# Substitutions in a minibinder against a bacterial SCP2 domain

This site on a bacterial SCP2 domain-containing protein poses a problem of mixed chemistry. Its helices present methionine, leucine and isoleucine side chains among positively charged arginines and lysines. A binder has to cover nonpolar surface while leaving nearby charges in contact with water or a polar partner.

Target sequence: MGFMYPSAEWMKELKRICNEDGEFKNSVGKFKGSFVFQVLPEPGKLEKPAFLKFAIADGSATDAGAAETLDELGDVDYVLEGNYTIWKEVISGKREPLRSIMTRKLKVTKGKQLTLLKNTKMAMRMISNSVKVSSVFADE

Starting minibinder, 67 residues: SREERQRRNFEFVEGLFDWVESLPGVTRAELADALSTILDLAREAGITEADMRKAEERARRSLEAFQ

Modelled complex:
């Protein structure tokens, strides 16, 4: 059974995969932070924005969810914004996340970019695990 | 020390330039955005004024040399 992207169920499956992955634990180390991945709508592909939450503390993913507004997710440390197509390519392993941030296809709208760029190993492991989610896309 | 931190920060910035300048299939607009992002990161991290001028000059030269 597949998980619709973007959705709370998709993020919860990513959390499960990450927490079963020892290499994810190693990549996180002592990092602690909460993220929102803001997915901007694209007509004909995603009609409403999605705000996907993922929180990490000391080697594990501690929260995962989704909302239609940022305020519903509380105070978070980082927000990364991109349109649906860019995010779909990133979580499918078809677009490199670091390159996307550097070329402004993904924008860090809250939190320090430098801190994120210095934690590239964790970010790459999260993407490797996102490819493992059995994803269902509304535009396919 | 502050001086050591600034030196390490500039080395990190130089690494980002090396990487960005080697990106395959980049458009001119994408390169300009990436170079601007490096300059923003240099300002956030903190480097000497002299090194900041070097970074700004390198960004300009990289974009001018594109194609």
């Amino acid at each position: 059974m597949g998980f619709m992207y973007p959705s709370a169920e998709w993020m919860k499956e990513l959390k499960r995969i990450c927490n079963e992955d020892g290499e994810f634990k190693n990549s996180v180390g002592k990092f602690k932070g909460s993220f929102v991945f803001q997915v901007l709508p694209e007509p004909g592909k995603l009609e409403k924005p999605a705000f996907l939450k993922f929180a990490i503390a000391d080697g594990s993913a501690t929260d995962a969810g989704a909302a239609e507004t940022l305020d519903e997710l509380g105070d978070v440390d980082y927000v990364l914004e991109g349109n649906y197509t860019i995010w779909k390519e990133v979580i499918s392993g078809k677009r490199e996340p670091l390159r996307s941030i550097m070329t402004r296809k993904l924008k860090v709208t809250k939190g320090k970019q430098l801190t994120l760029l210095k934690n590239t190993k964790m970010a790459m492991r999260m993407i490797s695990n996102s490819v493992k989610v059995s994803s269902v896309f509304a535009d396919e | 020390s502050r001086e050591e931190r600034q030196r390490r920060n500039f080395e990190f910035v130089e690494g980002l330039f090396d990487w960005v300048e080697s990106l395959p299939g980049v458009t001119r607009a994408e390169l300009a955005d990436a170079l601007s992002t490096i300059l923003d990161l240099a300002r956030e991290a903190g480097i000497t004024e002299a090194d900041m001028r070097k970074a700004e000059e390198r960004a300009r030269r990289s974009l001018e040399a594109f194609q």

All structures and binding outcomes here are computed, not measured. Each candidate is made from the running best, initially the starting design. Target residues are always identified as such; all others belong to the binder.

## Val20Ala, Leu23Met, Glu30Lys

What follows from a smaller residue in helix 1, a loop methionine and a charge reversal in helix 2?

Prediction: Predicted affinity is lower, and the candidate has no reliable placement. Originally, Val20 grazes target Met102, Leu23 rests against target Arg99, and Glu30 forms a salt bridge with target Lys105. Lysine at position 30 plausibly turns that attraction into repulsion.

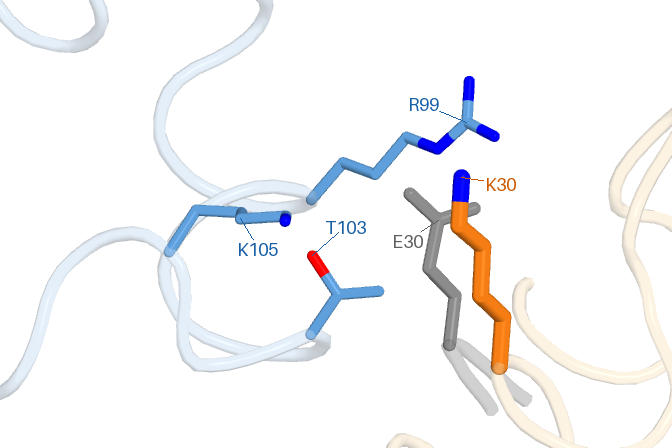
Glu30Lys near target Arg99, Thr103 and Lys105, with the old side chain gray, the new one orange and target residues blue. The close-ups each come from a single predicted structure, whose polar contacts are dashed; some don't hold up in repeat predictions, and the text doesn't count them.

## Glu30Tyr, Asp33Met, Ala45Leu

How does helix 2 fare with two acids made neutral and an alanine enlarged?

Prediction: These substitutions are predicted to weaken binding. Glu30 and Asp33 lie against target Lys105 and Arg104 respectively, while Ala45 only brushes target Leu114. The new contacts are uncertain, but removing negative charge beside this basic loop may be costly.

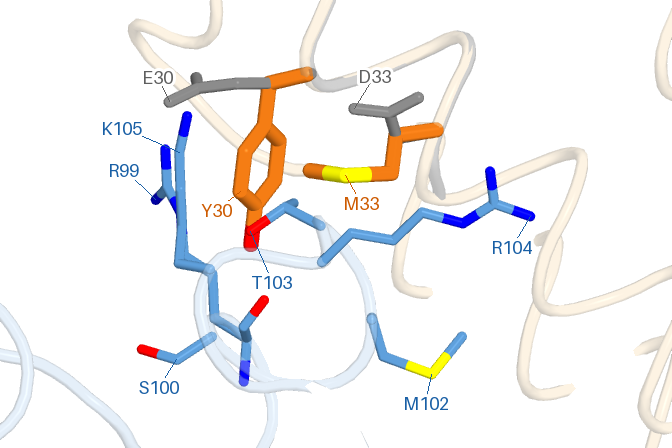
Glu30Tyr and Asp33Met, overlaid on the earlier pose, near target Thr103, Arg104 and Lys105.

## Phe12Ile, Leu23Glu, Asp33Met

What if helix 1 loses a ring, the loop gains an acid and helix 2 gives one up?

Prediction: The result is a predicted loss, with no dependable bound structure. Isoleucine may not reproduce the packing of Phe12 against target Leu114 and Lys118. The residues touching target Arg99 (Leu23) and target Thr103 and Arg104 (Asp33) also change, so the cause stays open.

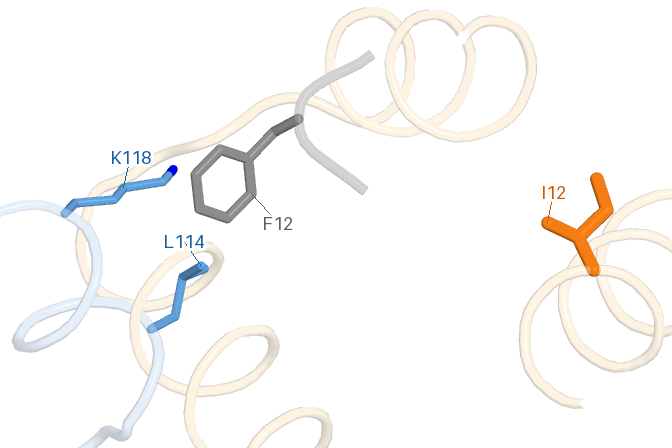
Phe12Ile, overlaid on the earlier pose, beside target Leu114 and Lys118.

## Val26Gln, Glu30Tyr, Thr37Tyr

What comes of a loop glutamine and two tyrosines in helix 2?

Prediction: Binding is predicted to weaken. Thr37 originally touches target Met102 and hydrogen-bonds to its backbone, whereas Val26 hardly reaches target Arg99. The tyrosines cannot be placed reliably, and losing the Glu30 salt bridge may matter as much as changing position 37.

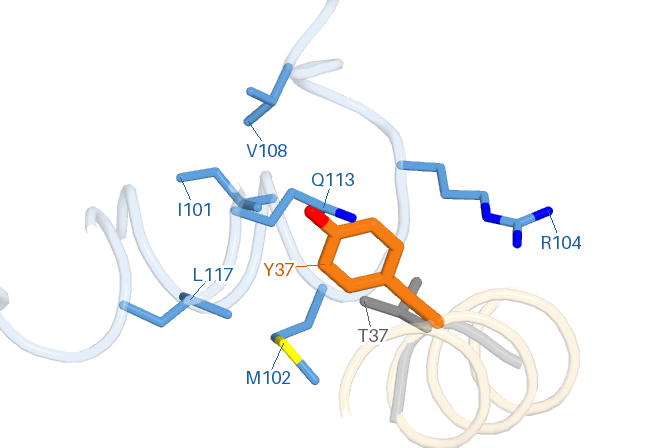
Thr37Tyr, superimposed on the earlier pose, among target Ile101, Met102, Arg104, Gln113 and Leu117.

## Phe12Leu, Val20Tyr, Gly25Ala

Suppose helix 1 loses one ring and gains another, while the loop glycine becomes alanine: what happens?

Prediction: Predicted affinity falls. Leucine offers less surface than Phe12 does to target Leu114 and Lys118. Val20 and Gly25 make only glancing contact with target Met102 and Arg99 respectively, and without a trustworthy new structure their part is unexplained.

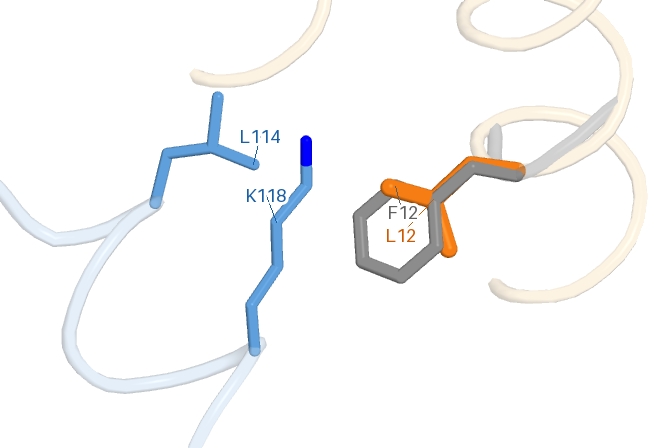
Phe12Leu, superimposed on the earlier pose, beside target Leu114 and Lys118.

## Phe12Trp, Trp19Val, Leu41Gly

What is the effect of relocating tryptophan within helix 1 and putting glycine in helix 2?

Prediction: This set is predicted to weaken binding, and its geometry is unresolved. Trp19 covers target Leu98, Arg99 and Met102, while Leu41 meets target Met102, Gln113, Leu114 and Leu117. Shrinking both probably sacrifices packing, and glycine may also loosen the helix.

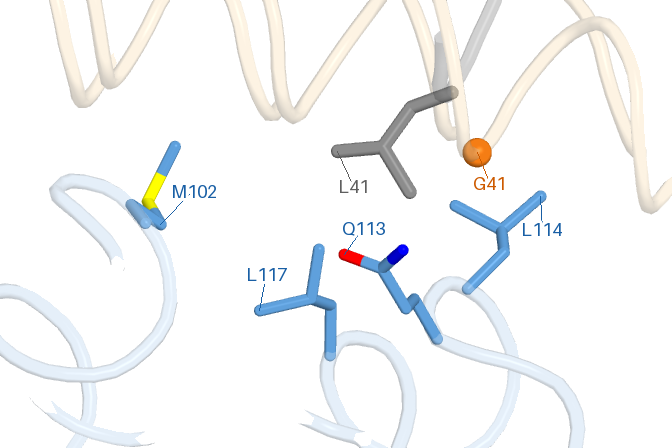
Leu41Gly facing target Met102, Gln113, Leu114 and Leu117.

## Val26Tyr, Thr37Tyr, Ala45Val

How does binding respond to larger side chains in the loop and helix 2?

Prediction: Predicted affinity is lower, so the starting design remains the running best. Val26 and Ala45 only skim target Arg99 and Leu114 respectively. Tyrosine is unlikely to keep the Thr37 hydrogen bond to target Met102, but no convincing complex emerges to show which substitution is responsible.

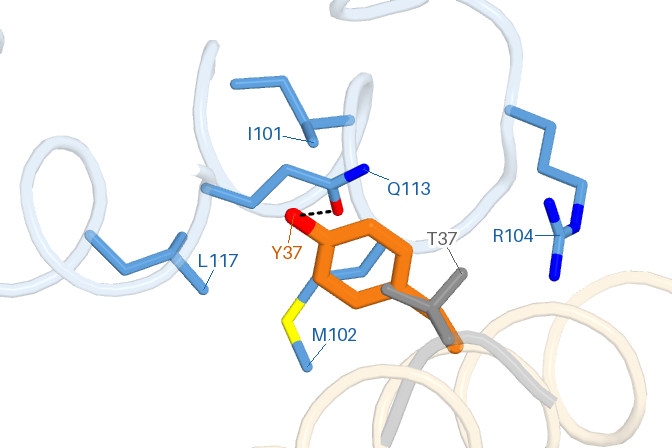
Thr37Tyr near target Ile101, Met102, Arg104, Gln113 and Leu117.

## Phe12Trp, Trp19Tyr, Thr37Phe

What happens with two different aromatic rings in helix 1 and a new one in helix 2?

Prediction: The predicted gain is large, and this candidate becomes the running best. Phe37 gives up threonine's hydrogen bond but nestles among target Ile101, Met102, Arg104, Gln113 and Leu117. Tyr19 retains packing with target Leu98 and Met102 and adds hydrogen bonds to target Glu96 and the backbone of target Arg99. Trp12 keeps target Leu114 and Lys118 and also reaches target Leu117.

Elsewhere, Leu16 and Val20 settle against target Met102, while Leu41 loses target Met102 and Leu114, and Glu44 loses target Lys112. Broader nonpolar burial and new hydrogen bonds probably outweigh these losses, though no substitution is isolated. The earlier Thr37Tyr candidates may have suffered from burying a hydroxyl, or from their accompanying substitutions.

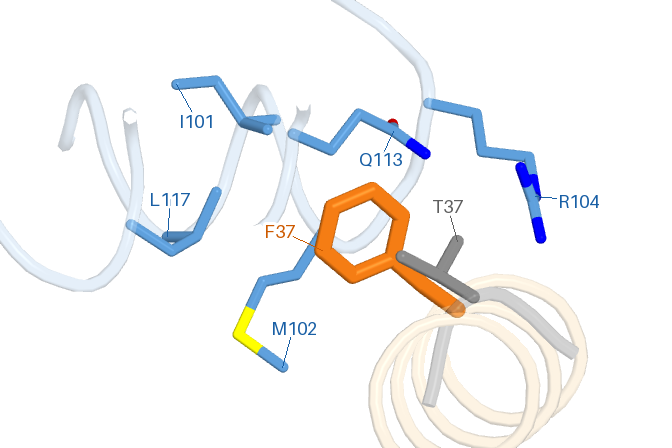
Thr37Phe among target Ile101, Met102, Arg104, Gln113 and Leu117.

## Tyr19Gln, Ala34Glu, Glu44Trp

What results from glutamine in helix 1, with glutamate and tryptophan in helix 2?

Prediction: Predicted affinity is far lower, and the binder's position is uncertain. Glutamine can form hydrogen bonds but lacks the ring that Tyr19 lays against target Leu98 and Met102. Ala34 sits directly against target Met102, where a larger, charged group probably fits poorly. The fate of the Glu44 contact with target Leu114 is unknown.

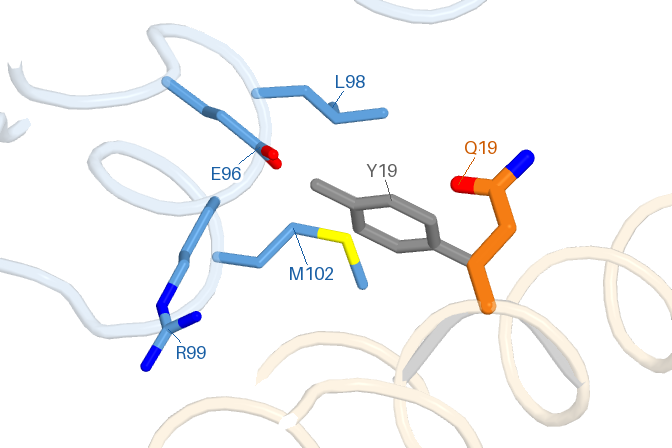
Tyr19Gln, overlaid on the earlier pose, near target Glu96, Leu98, Arg99 and Met102.

## Leu41Tyr, Glu44Arg, Ala45Lys

How do a ring and two positive charges late in helix 2 affect binding?

Prediction: They are predicted to weaken it greatly. In the running best, Leu41 meets target Gln113 and Leu117, and both Glu44 and Ala45 touch target Leu114. No reliable arrangement is found, but tyrosine could crowd this patch, and the new charges could repel target Lys112.

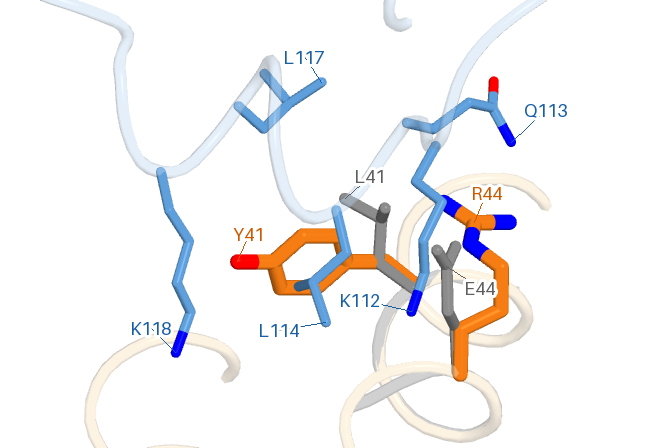
Leu41Tyr and Glu44Arg, placed on the earlier pose, near target Lys112, Gln113, Leu114 and Leu117.

## Tyr19Arg, Val20Leu, Glu30Leu

What if helix 1 takes arginine and leucine, and an acid in helix 2 turns nonpolar?

Prediction: A large predicted loss follows, with the new contacts undetermined. Arginine might pair with target Glu96, but it replaces the Tyr19 ring with positive charge near target Arg99. Glu30, which forms a salt bridge with that same arginine in the running best, disappears too. Leu20 adds bulk where valine already meets target Met102.

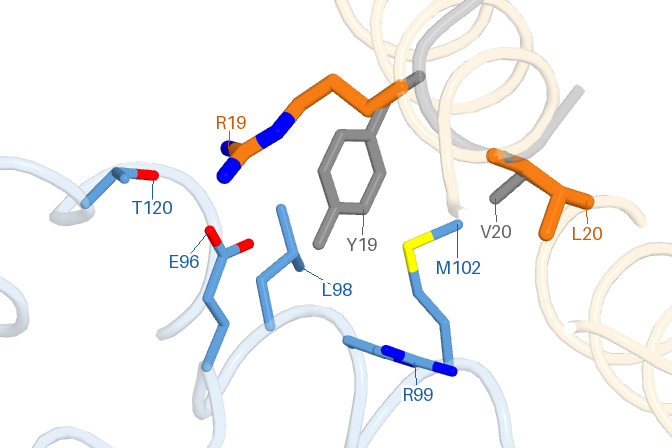
Tyr19Arg and Val20Leu near target Glu96, Leu98, Arg99 and Met102.

## Val26Asp, Glu30Gln, Asp33Trp

What is the net effect of adding an acid to the loop and removing two from helix 2?

Prediction: Binding is predicted to be much weaker, with no settled structure. Glutamine resembles Glu30 in shape but cannot form its salt bridge to target Arg99, and tryptophan may crowd the place of Asp33 beside target Thr103 and Arg104. An acid at peripheral position 26 apparently does not compensate.

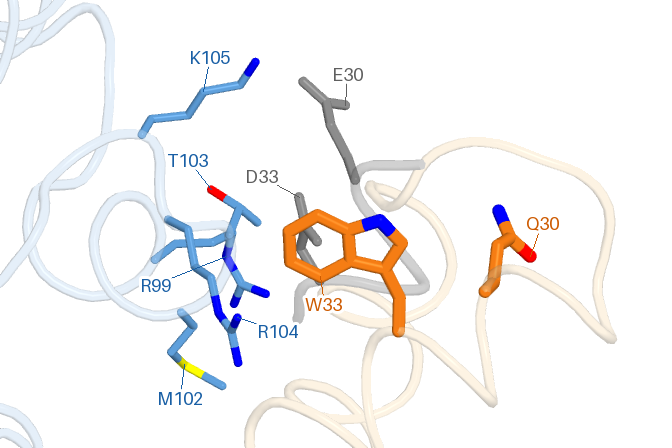
Asp33Trp and Glu30Gln beside target Arg99, Thr103, Arg104 and Lys105.

## Leu16Gln, Leu23Ile, Glu30Lys

How does the binder fare with glutamine in helix 1, isoleucine in the loop and lysine in helix 2?

Prediction: Predicted affinity drops sharply. Glutamine puts a polar group where Leu16 touches target Met102, and isoleucine reshapes a residue lying against target Arg99. Lys30 may repel that arginine, although the modelled complex is too uncertain to show it.

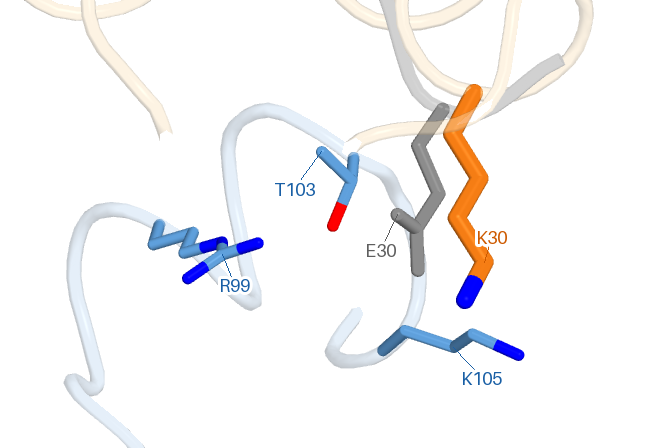
Glu30Lys near target Arg99, Thr103 and Lys105.

## Glu30Lys, Ala34Ile, Ile38Val

What follows when helix 2 combines a charge reversal with one larger and one smaller nonpolar residue?

Prediction: The predicted loss is large. Lys30 loses the salt bridge to target Arg99 and scarcely reaches target Thr103. Ile34 still touches target Met102 but lacks alanine's backbone-to-backbone hydrogen bond with it, and Val38 only grazes that methionine, which Ile38 packed against. Leu16 and Val20 lose it too, and Asp33 loses target Thr103. The bulkier Ile34 may be holding the surfaces apart.

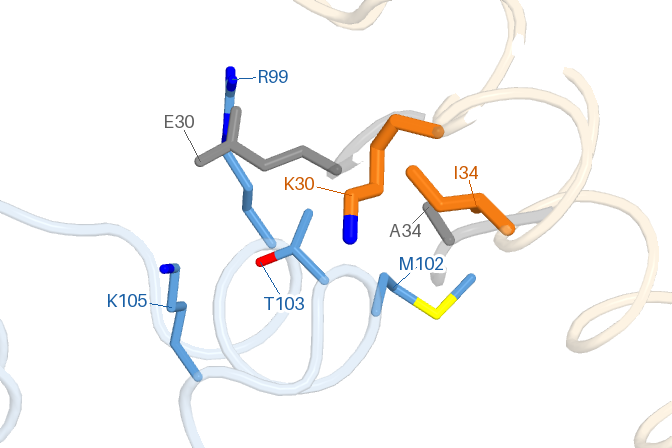
Ala34Ile and Glu30Lys facing target Arg99, Met102, Thr103 and Lys105.

## Leu23Tyr, Glu30Arg, Ala34Met

What do a loop tyrosine and two longer side chains in helix 2 do?

Prediction: They are predicted to weaken binding substantially, and no credible placement results. Leu23 and Glu30 both engage target Arg99, which Arg30 would be expected to repel. Methionine, though flexible, may need more room than Ala34 occupies beside target Met102.

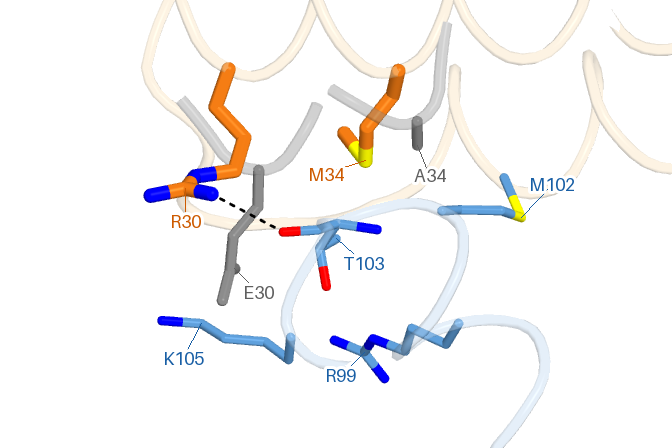
Glu30Arg and Ala34Met near target Arg99, Met102, Thr103 and Lys105.

## Leu23Met, Gly25Asn, Leu41Val

What comes of methionine and asparagine in the loop, with a shorter branched residue in helix 2?

Prediction: The substitutions are predicted to strengthen binding, giving a new running best. Met23 preserves leucine's contact with target Arg99, and the Asn25 backbone hydrogen-bonds to this arginine, which glycine merely brushed. Val41 keeps target Leu117 and trades target Gln113 for target Leu114.

Asn9 gains packing with target Leu114, Leu16 with target Leu117, and Glu44 with target Lys112. Meanwhile Trp12 leaves target Leu117, and Glu44 and Ala45 no longer pack against target Leu114. The benefit may come from this repacking and the new hydrogen bond. Leu23Met also appears in the first candidate's predicted loss, so its own effect is unknown.

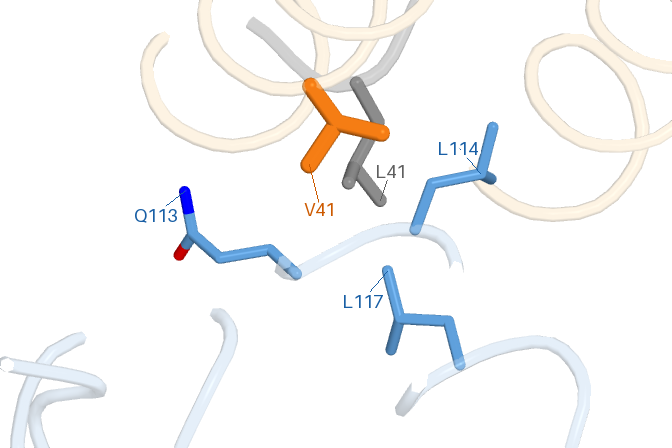
Leu41Val beside target Gln113, Leu114 and Leu117.

## Phe12Trp, Trp19Tyr, Leu23Met, Gly25Asn, Thr37Phe and Leu41Val together

The overall best design carries these six substitutions. Its predicted affinity is far higher than that of the starting design, and its interface is modelled with confidence.

Final sequence: SREERQRRNFEWVEGLFDYVESMPNVTRAELADALSFILDVAREAGITEADMRKAEERARRSLEAFQ

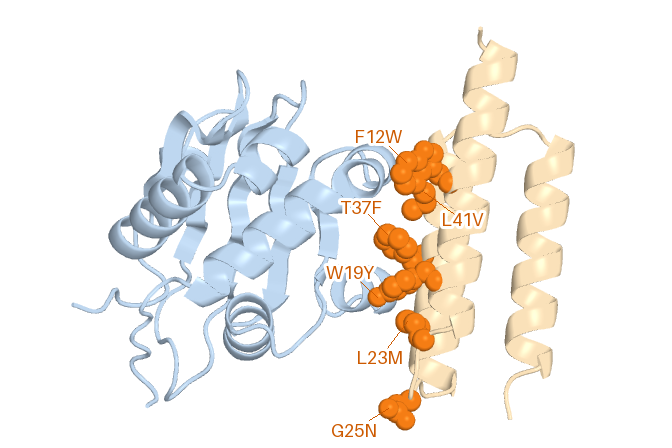
The final complex, with the target pale blue, the binder pale orange and side chains that differ from the start as orange spheres.

## What this target wants

The predictions favor nonpolar cover over target Met102, Leu114 and Leu117. Phenylalanine at 37 and tryptophan at 12 supply rings, supported by aliphatic side chains at 16, 20, 38 and 41 and a small alanine at 34. Tyrosine at 19 combines packing with hydrogen bonds to target Glu96 and Arg99.

Around this patch, they favor partners for the target's positive charges. Glu30 and the loop backbone engage target Arg99, Ser36 and Asp40 engage target Arg104, and Asn9 hydrogen-bonds to target Lys118.

Because substitutions always arrive in groups, the cautions are inferences. Every candidate that removes the acid at 30 or 33, enlarges Ala34, or puts a nonaromatic residue at 12 or 19 has lower predicted affinity. The predictions likewise disfavor candidates with tyrosine at 37, glycine or tyrosine at 41, or positive charge at 44 and 45.